The target was the GIY-YIG domain-containing protein from Candidatus Pacearchaeota, possibly one domain of a longer chain; GIY-YIG domains are best known from DNA-cutting enzymes. The sequence used was: MAWGRKKSGSVYFLRSTRANGAKQTYTGSTTRSVSTRLGEHKKSIGTKKSWVGRGTGVRLIGSFPSKNPRKAEATIKMRRRERFGY

The binder was a 91-residue helical minibinder, and its starting sequence was: MKKEFKEFLKILYKLISKDNFRKFRRKVEKAAESSSKDIAEELENFLAAVEALIEILIYDEDAVSSSYASLKTKYSKESFEKIFELMLEVV

A model of the two together, with the target as the first chain:
Amino acid sequence: MAWGRKKSGSVYFLRSTRANGAKQTYTGSTTRSVSTRLGEHKKSIGTKKSWVGRGTGVRLIGSFPSKNPRKAEATIKMRRRERFGY
Amino acid sequence: MKKEFKEFLKILYKLISKDNFRKFRRKVEKAAESSSKDIAEELENFLAAVEALIEILIYDEDAVSSSYASLKTKYSKESFEKIFELMLEVV
């Protein structure tokens, strides 16, 4: 796998309300501010273009800085599937 | 804060266990069922935050402290104490 130039950013966790009312955690990453990315997610609510957008609401529940946010996000997503099955 | 945080971390490490976390989740859910709507929502949000802290801990322990500090200011003292009690009951 070829890594391009790494760029620092953040990993963040959202509590998403799904269309059926259930709550699920979404893990994402960004090289911009978390608040900027959260705003994009909130604007996407009600669209069918993304996993978050197919929900009805989101709340930021946590974040941390990372020197390689894409890799950190992928690692965390993999571990969550192992722990919770999704 | 150092001692309190270290104790919290020790317990958080034990919640990495799938069995321990399932027991913890169930206890929080039961507490929420017997609480007012506002308290139940706060407890459920706090549960999701503990889940996130576990993922942060597994990835990079050093990143946990800032999220823990934010957590203490975001939730009521009562909710924090309740969640911590439930964590201790499991481990």

Every structure and every binding outcome described here was computed, not measured in the laboratory.

The target site combined a greasy surface with a dense group of positive charges. F13, I61, F64 and P65 lay on or beside its strands, I76 and F84 on its helices. Around them stood the arginines R15, R59, R79, R80 and R83. In the starting design, helix 3 of the binder supplied most of the contacts. Its E44, E51 and E55 formed salt bridges with the target's R15, R80 and R83, while A52, I56 and Y59 covered F13 and F64. Helices 1, 2 and 4 added contacts at the edges. Each mutant below was compared with the template, meaning the best design up to that point.

The first mutant carried E51I in helix 3. In the template, E51 formed a salt bridge with the target's R80. Predicted binding was reduced, and the template was retained. The mutant's placement was too uncertain for new contacts to be described. Isoleucine has no charge with which to answer an arginine, which probably contributed to the loss.

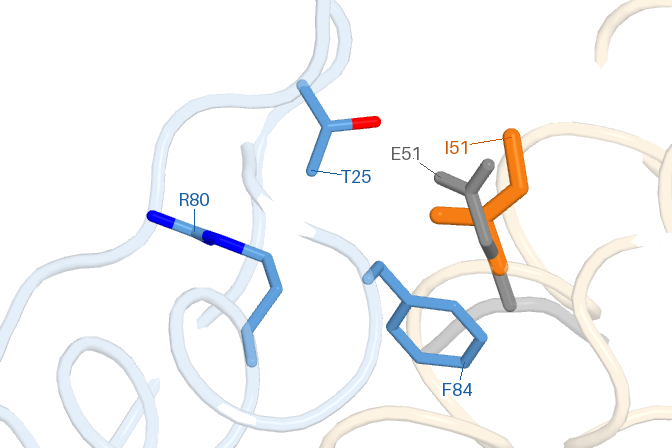
Close-up of E51I, with the old side chain in gray, the new one in orange and target residues R80, F84 and T25 in blue. Dashes in these pictures mark polar contacts in a single prediction; the text counts only contacts that most of the models share.

The next mutant carried A48I, also in helix 3. A48 was a small residue that made only marginal contact with the target's R15 and I61. Predicted binding was greatly reduced, so alanine stayed in the template. No reliable arrangement emerged for I48. The added bulk may have been hard to fit where the helix ran close to the target.

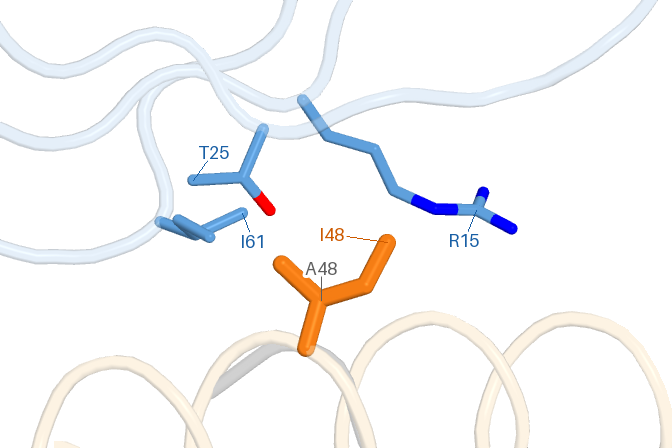
Close-up of A48I, laid onto the earlier design's pose, near target residues R15, T25 and I61.

Two helix 3 mutations were then combined, E44A and Y59V. E44 had formed a salt bridge with the target's R15, and Y59 had rested against F64, A72, T75 and I76. Predicted binding was reduced, and neither mutation was carried forward. The mutant's contacts could not be assigned reliably. Loss of a charge and loss of an aromatic ring are both plausible causes, but the pair did not separate them.

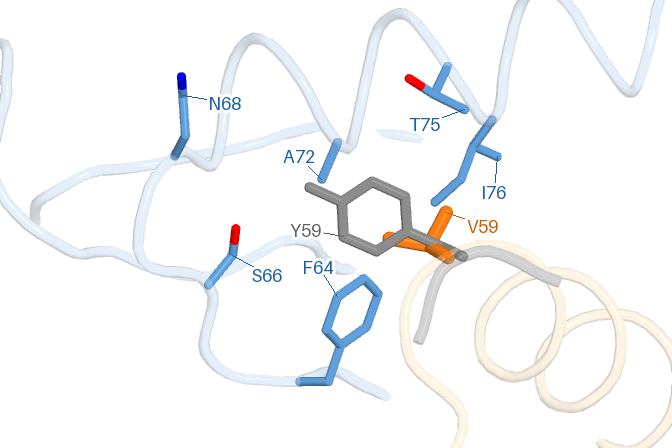
Close-up of Y59V near target residues F64, S66, N68, A72, T75 and I76.

Another double mutant joined N45D and A52F on helix 3. N45 had hydrogen-bonded to the target's R15 and lain against it, while A52 had touched only F13. Predicted binding was improved, and both mutations entered the template. D45 now formed salt bridges with R15 and R59, and F52 reached Y12, F13, G62, S63 and F64. Added negative charge and added greasy surface both suited this site, though their shares in the gain could not be divided.

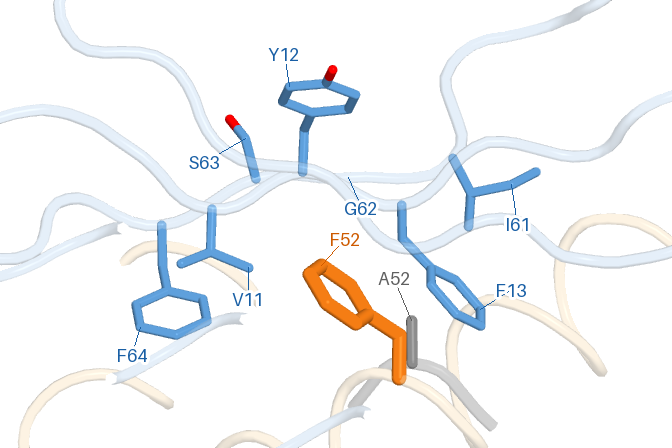
Close-up of A52F near target residues V11, Y12, F13, I61, G62, S63 and F64.

F52Q was tested together with V91A. F52 covered the target's Y12, F13, G62, S63 and F64, whereas V91, in the loop at the binder's end, had no lasting contact with the target. Predicted binding was reduced, and the template kept F52 and V91. Q52 touched only F13 and T25, and A91 remained without a lasting contact. A polar side chain was probably a poorer partner for this greasy patch, although the mutations were not tested apart.

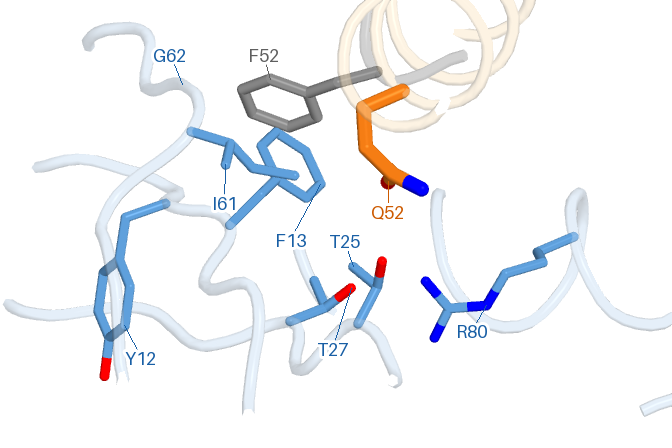
Close-up of F52Q near target residues Y12, F13, T25, T27, I61, G62 and R80.

D45E lengthened an acidic side chain by one carbon. D45 had formed salt bridges with the target's R15 and R59 and had also touched I61. Predicted binding was essentially unchanged, and the template kept aspartate. E45 held its salt bridge with R59 and its contact with I61 but lost the one with R15. Keeping the negative charge may have mattered more here than the exact length of the side chain.

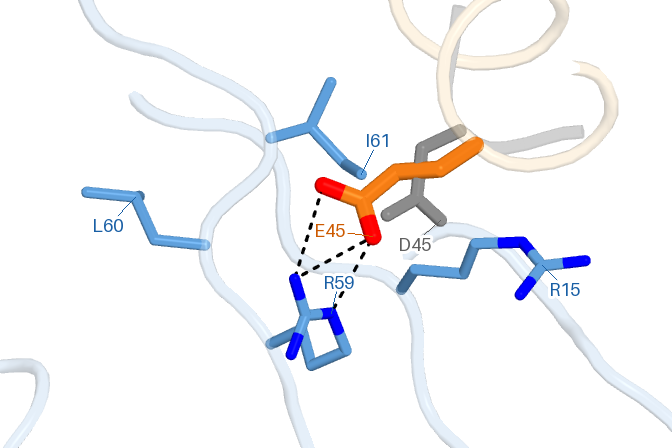
Close-up of D45E near target residues R15, R59, L60 and I61.

E41I lay near the start of helix 3, where E41 formed a salt bridge with the target's R59. Predicted binding was reduced, and E41 was retained. I41 found no lasting contact, and the salt bridges from E44 and D45 to R15 were also missing. An uncharged side chain could not replace the attraction to R59, a likely part of the loss.

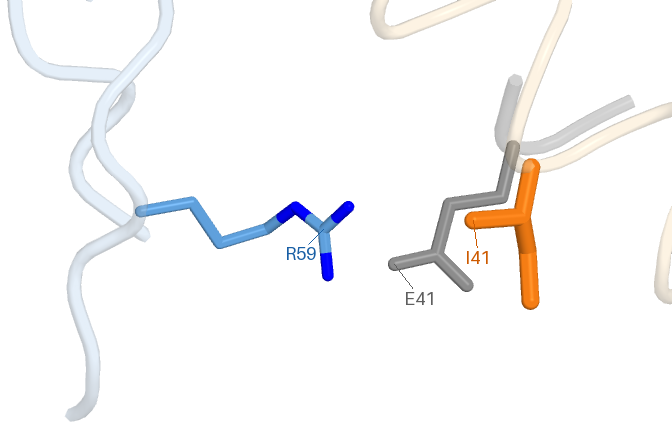
Close-up of E41I near target residue R59.

I58A trimmed a helix 3 side chain that had rested against the target's R79. Predicted binding was reduced, and I58 stayed. The backbone of A58 hydrogen-bonded to R79, but the side-chain contact was gone, and F52 no longer touched G62, S63 or F64. The smaller side chain probably gave up useful contact surface.

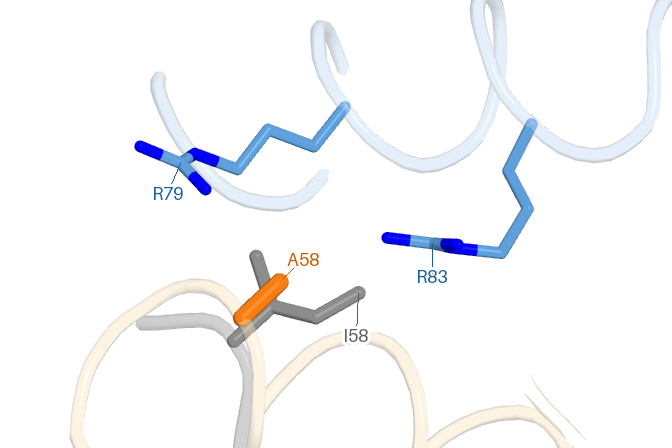
Close-up of I58A near target residues R79 and R83.

A48E and E51D were introduced together. A48 now touched the target's I61, while E51 formed a salt bridge with R80 and lay against F84. Predicted binding was reduced, and both mutations were dropped. E48 hydrogen-bonded to T25 and kept its contact with I61; D51 formed salt bridges with R80 and R83 but lost F84. The new polar contacts therefore did not bring a predicted gain. The shorter D51 may have reached less of the greasy surface, but the pair left the cause open.

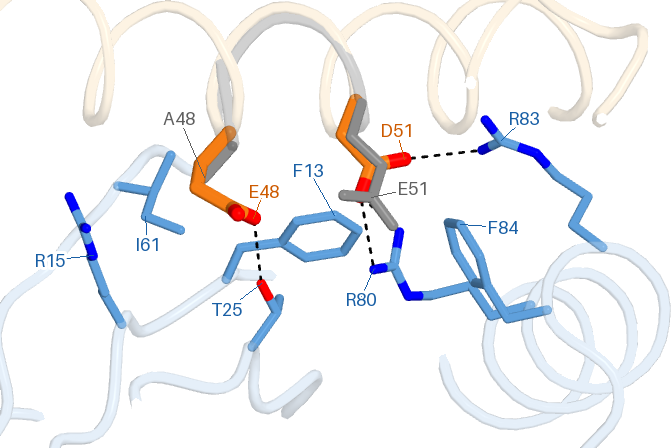
Close-up of A48E and E51D near target residues F13, R15, T25, I61, R80, R83 and F84.

A49I enlarged another small helix 3 residue, one that barely reached the target's I61. Predicted binding was reduced, and A49 was kept. I49 did settle against I61, yet E44 lost its salt bridge with R15, Y59 its contact with T75, and K74 its hydrogen bond to the backbone of L60. The extra bulk may have disturbed neighboring contacts more than it helped.

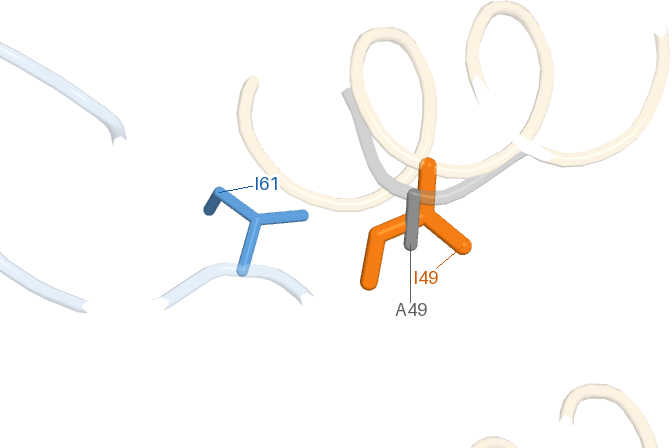
Close-up of A49I near target residue I61.

E51R was paired with F52N. E51 had bridged to the target's R80 and touched F84, and F52 had covered the patch from Y12 to F64. Predicted binding was reduced, and the template was left as it was. R51 sat near R80, like charge beside like charge, while touching F84 and Y86. N52 kept F13 and hydrogen-bonded to R80 but lost the rest of the patch. Both repulsion and lost greasy contact could have contributed.

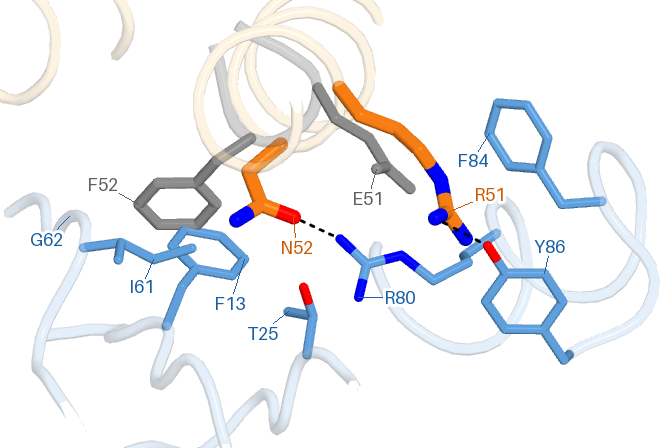
Close-up of E51R and F52N near target residues F13, T25, I61, G62, R80, F84 and Y86.

I58F put a large ring where I58 had rested against the target's R79. Predicted binding was reduced, and isoleucine was retained. F58 lay against R83 instead, and Y59 lost its contact with T75. The larger side chain probably could not keep the fit that isoleucine had beside R79.

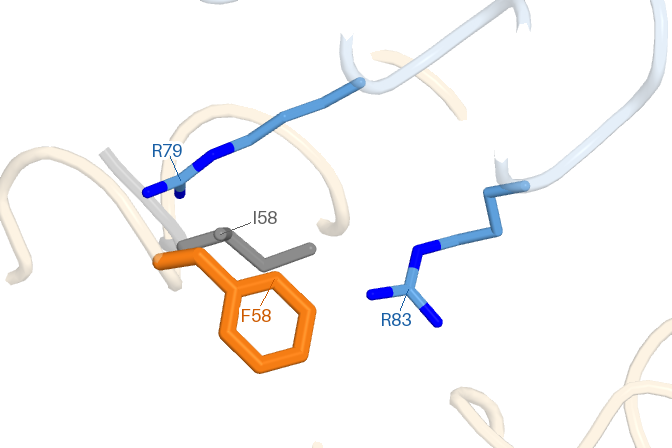
Close-up of I58F near target residues R79 and R83.

F21L, in helix 2, was combined with F52W. F21 had touched the target's F84, and F52 had covered Y12, F13, G62, S63 and F64. Predicted binding was essentially unchanged, and neither mutation was adopted. L21 still met F84, and W52 kept all the old contacts of F52 while adding V11. However, E51 lost its salt bridge with R80. Another large aromatic side chain seemed able to cover the patch, though offsetting effects within the pair could not be excluded.

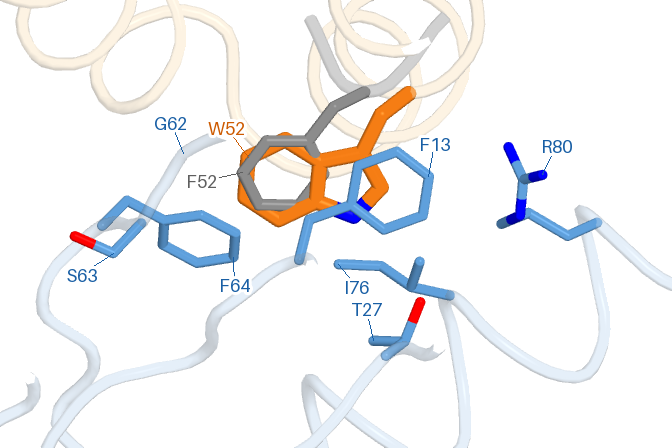
Close-up of F52W near target residues F13, T27, G62, S63, F64, I76 and R80.

E55R reversed a charge near the middle of helix 3. E55 had formed a salt bridge with the target's R83 and touched I76 and R80. Predicted binding was greatly reduced, and E55 was kept. No dependable placement was obtained for the mutant. A positive side chain among several arginines would be expected to be repelled, the likeliest reason for so large a drop.

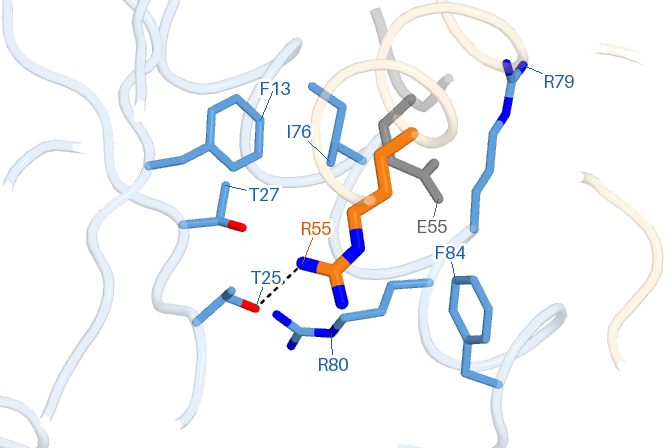
Close-up of E55R near target residues F13, T25, T27, I76, R79, R80 and F84.

I16F, in helix 1, was joined with A49Q. The backbone of I16 had hydrogen-bonded to the target's R83, and A49 had made slight contact with I61. Predicted binding was reduced, and both original residues stayed. The mutant's interface was not resolved with confidence, so its contacts did not explain the result. Larger side chains may have fitted poorly, but neither position was isolated.

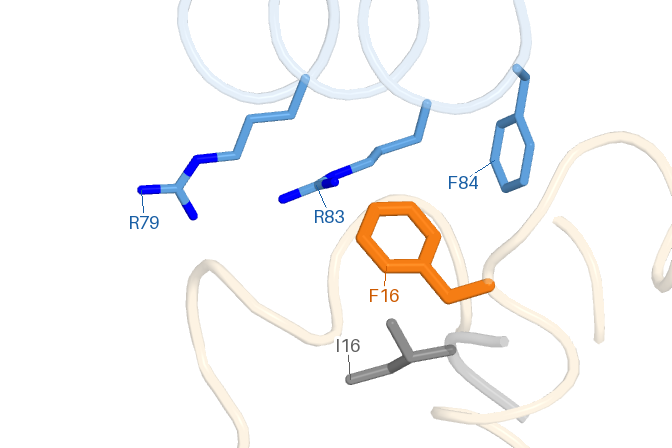
Close-up of I16F near target residues R79, R83 and F84.

I56L exchanged one greasy side chain for another of the same size in helix 3. I56 had rested against the target's F64. Predicted binding was greatly improved, and L56 entered the template. L56 still touched F64, but the whole binder shifted. K18 now met E82, while F21 and R22 met R83; the I16 hydrogen bond to R83 and the E44 salt bridge with R15 were lost. The contact at position 56 itself did not explain the gain, which may have come from the shift.

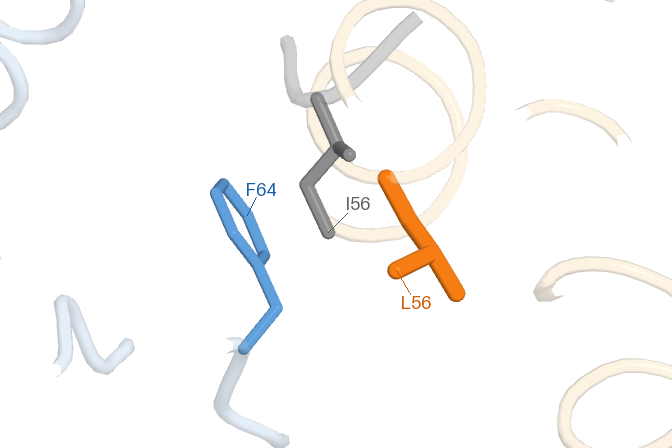
Close-up of I56L near target residue F64.

This last mutant was the best design overall, and its predicted binding was far better than that of the starting design. It carried N45D, A52F and I56L: MKKEFKEFLKILYKLISKDNFRKFRRKVEKAAESSSKDIAEELEDFLAAVEFLIELLIYDEDAVSSSYASLKTKYSKESFEKIFELMLEVV

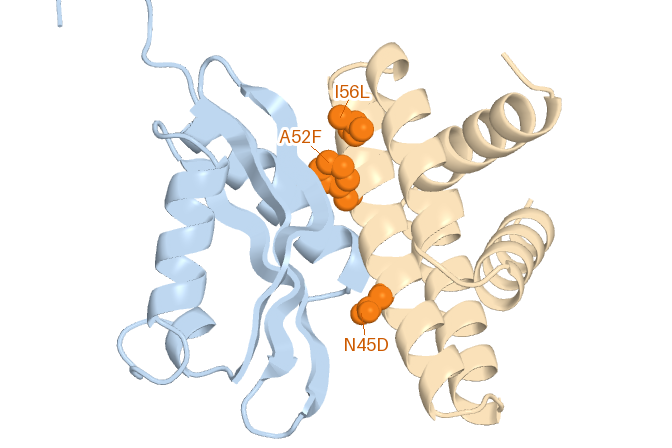
The whole final complex, with the target in pale blue, the binder in pale orange and the side chains that differ from the start as orange spheres.

Overall, the predictions favored a binder whose third helix set acidic side chains against the target's arginines and greasy ones against its hydrophobic patch. Glutamate was favored at 41, facing R59, and at 55, facing R79 and R83. It was also favored at 51, near R80 and R83, where isoleucine was worse alone and aspartate and arginine were worse in pairs. Position 45 accepted either acid. At 52, a large aromatic side chain suited F13, G62, S63 and F64; polar replacements fared worse, though always alongside a second mutation. Leucine was strongly preferred to isoleucine at 56, for reasons the contacts left unclear, and isoleucine was preferred at 58 to both a smaller and a larger side chain. Alanine was the safest choice at 48 and 49, where added bulk alone was unfavorable. The evidence for E44 and Y59 was weaker, because they were changed only together. The main things to avoid were positive charge facing the arginines, loss of the acids that met them, and bulk where the helix ran close to the target.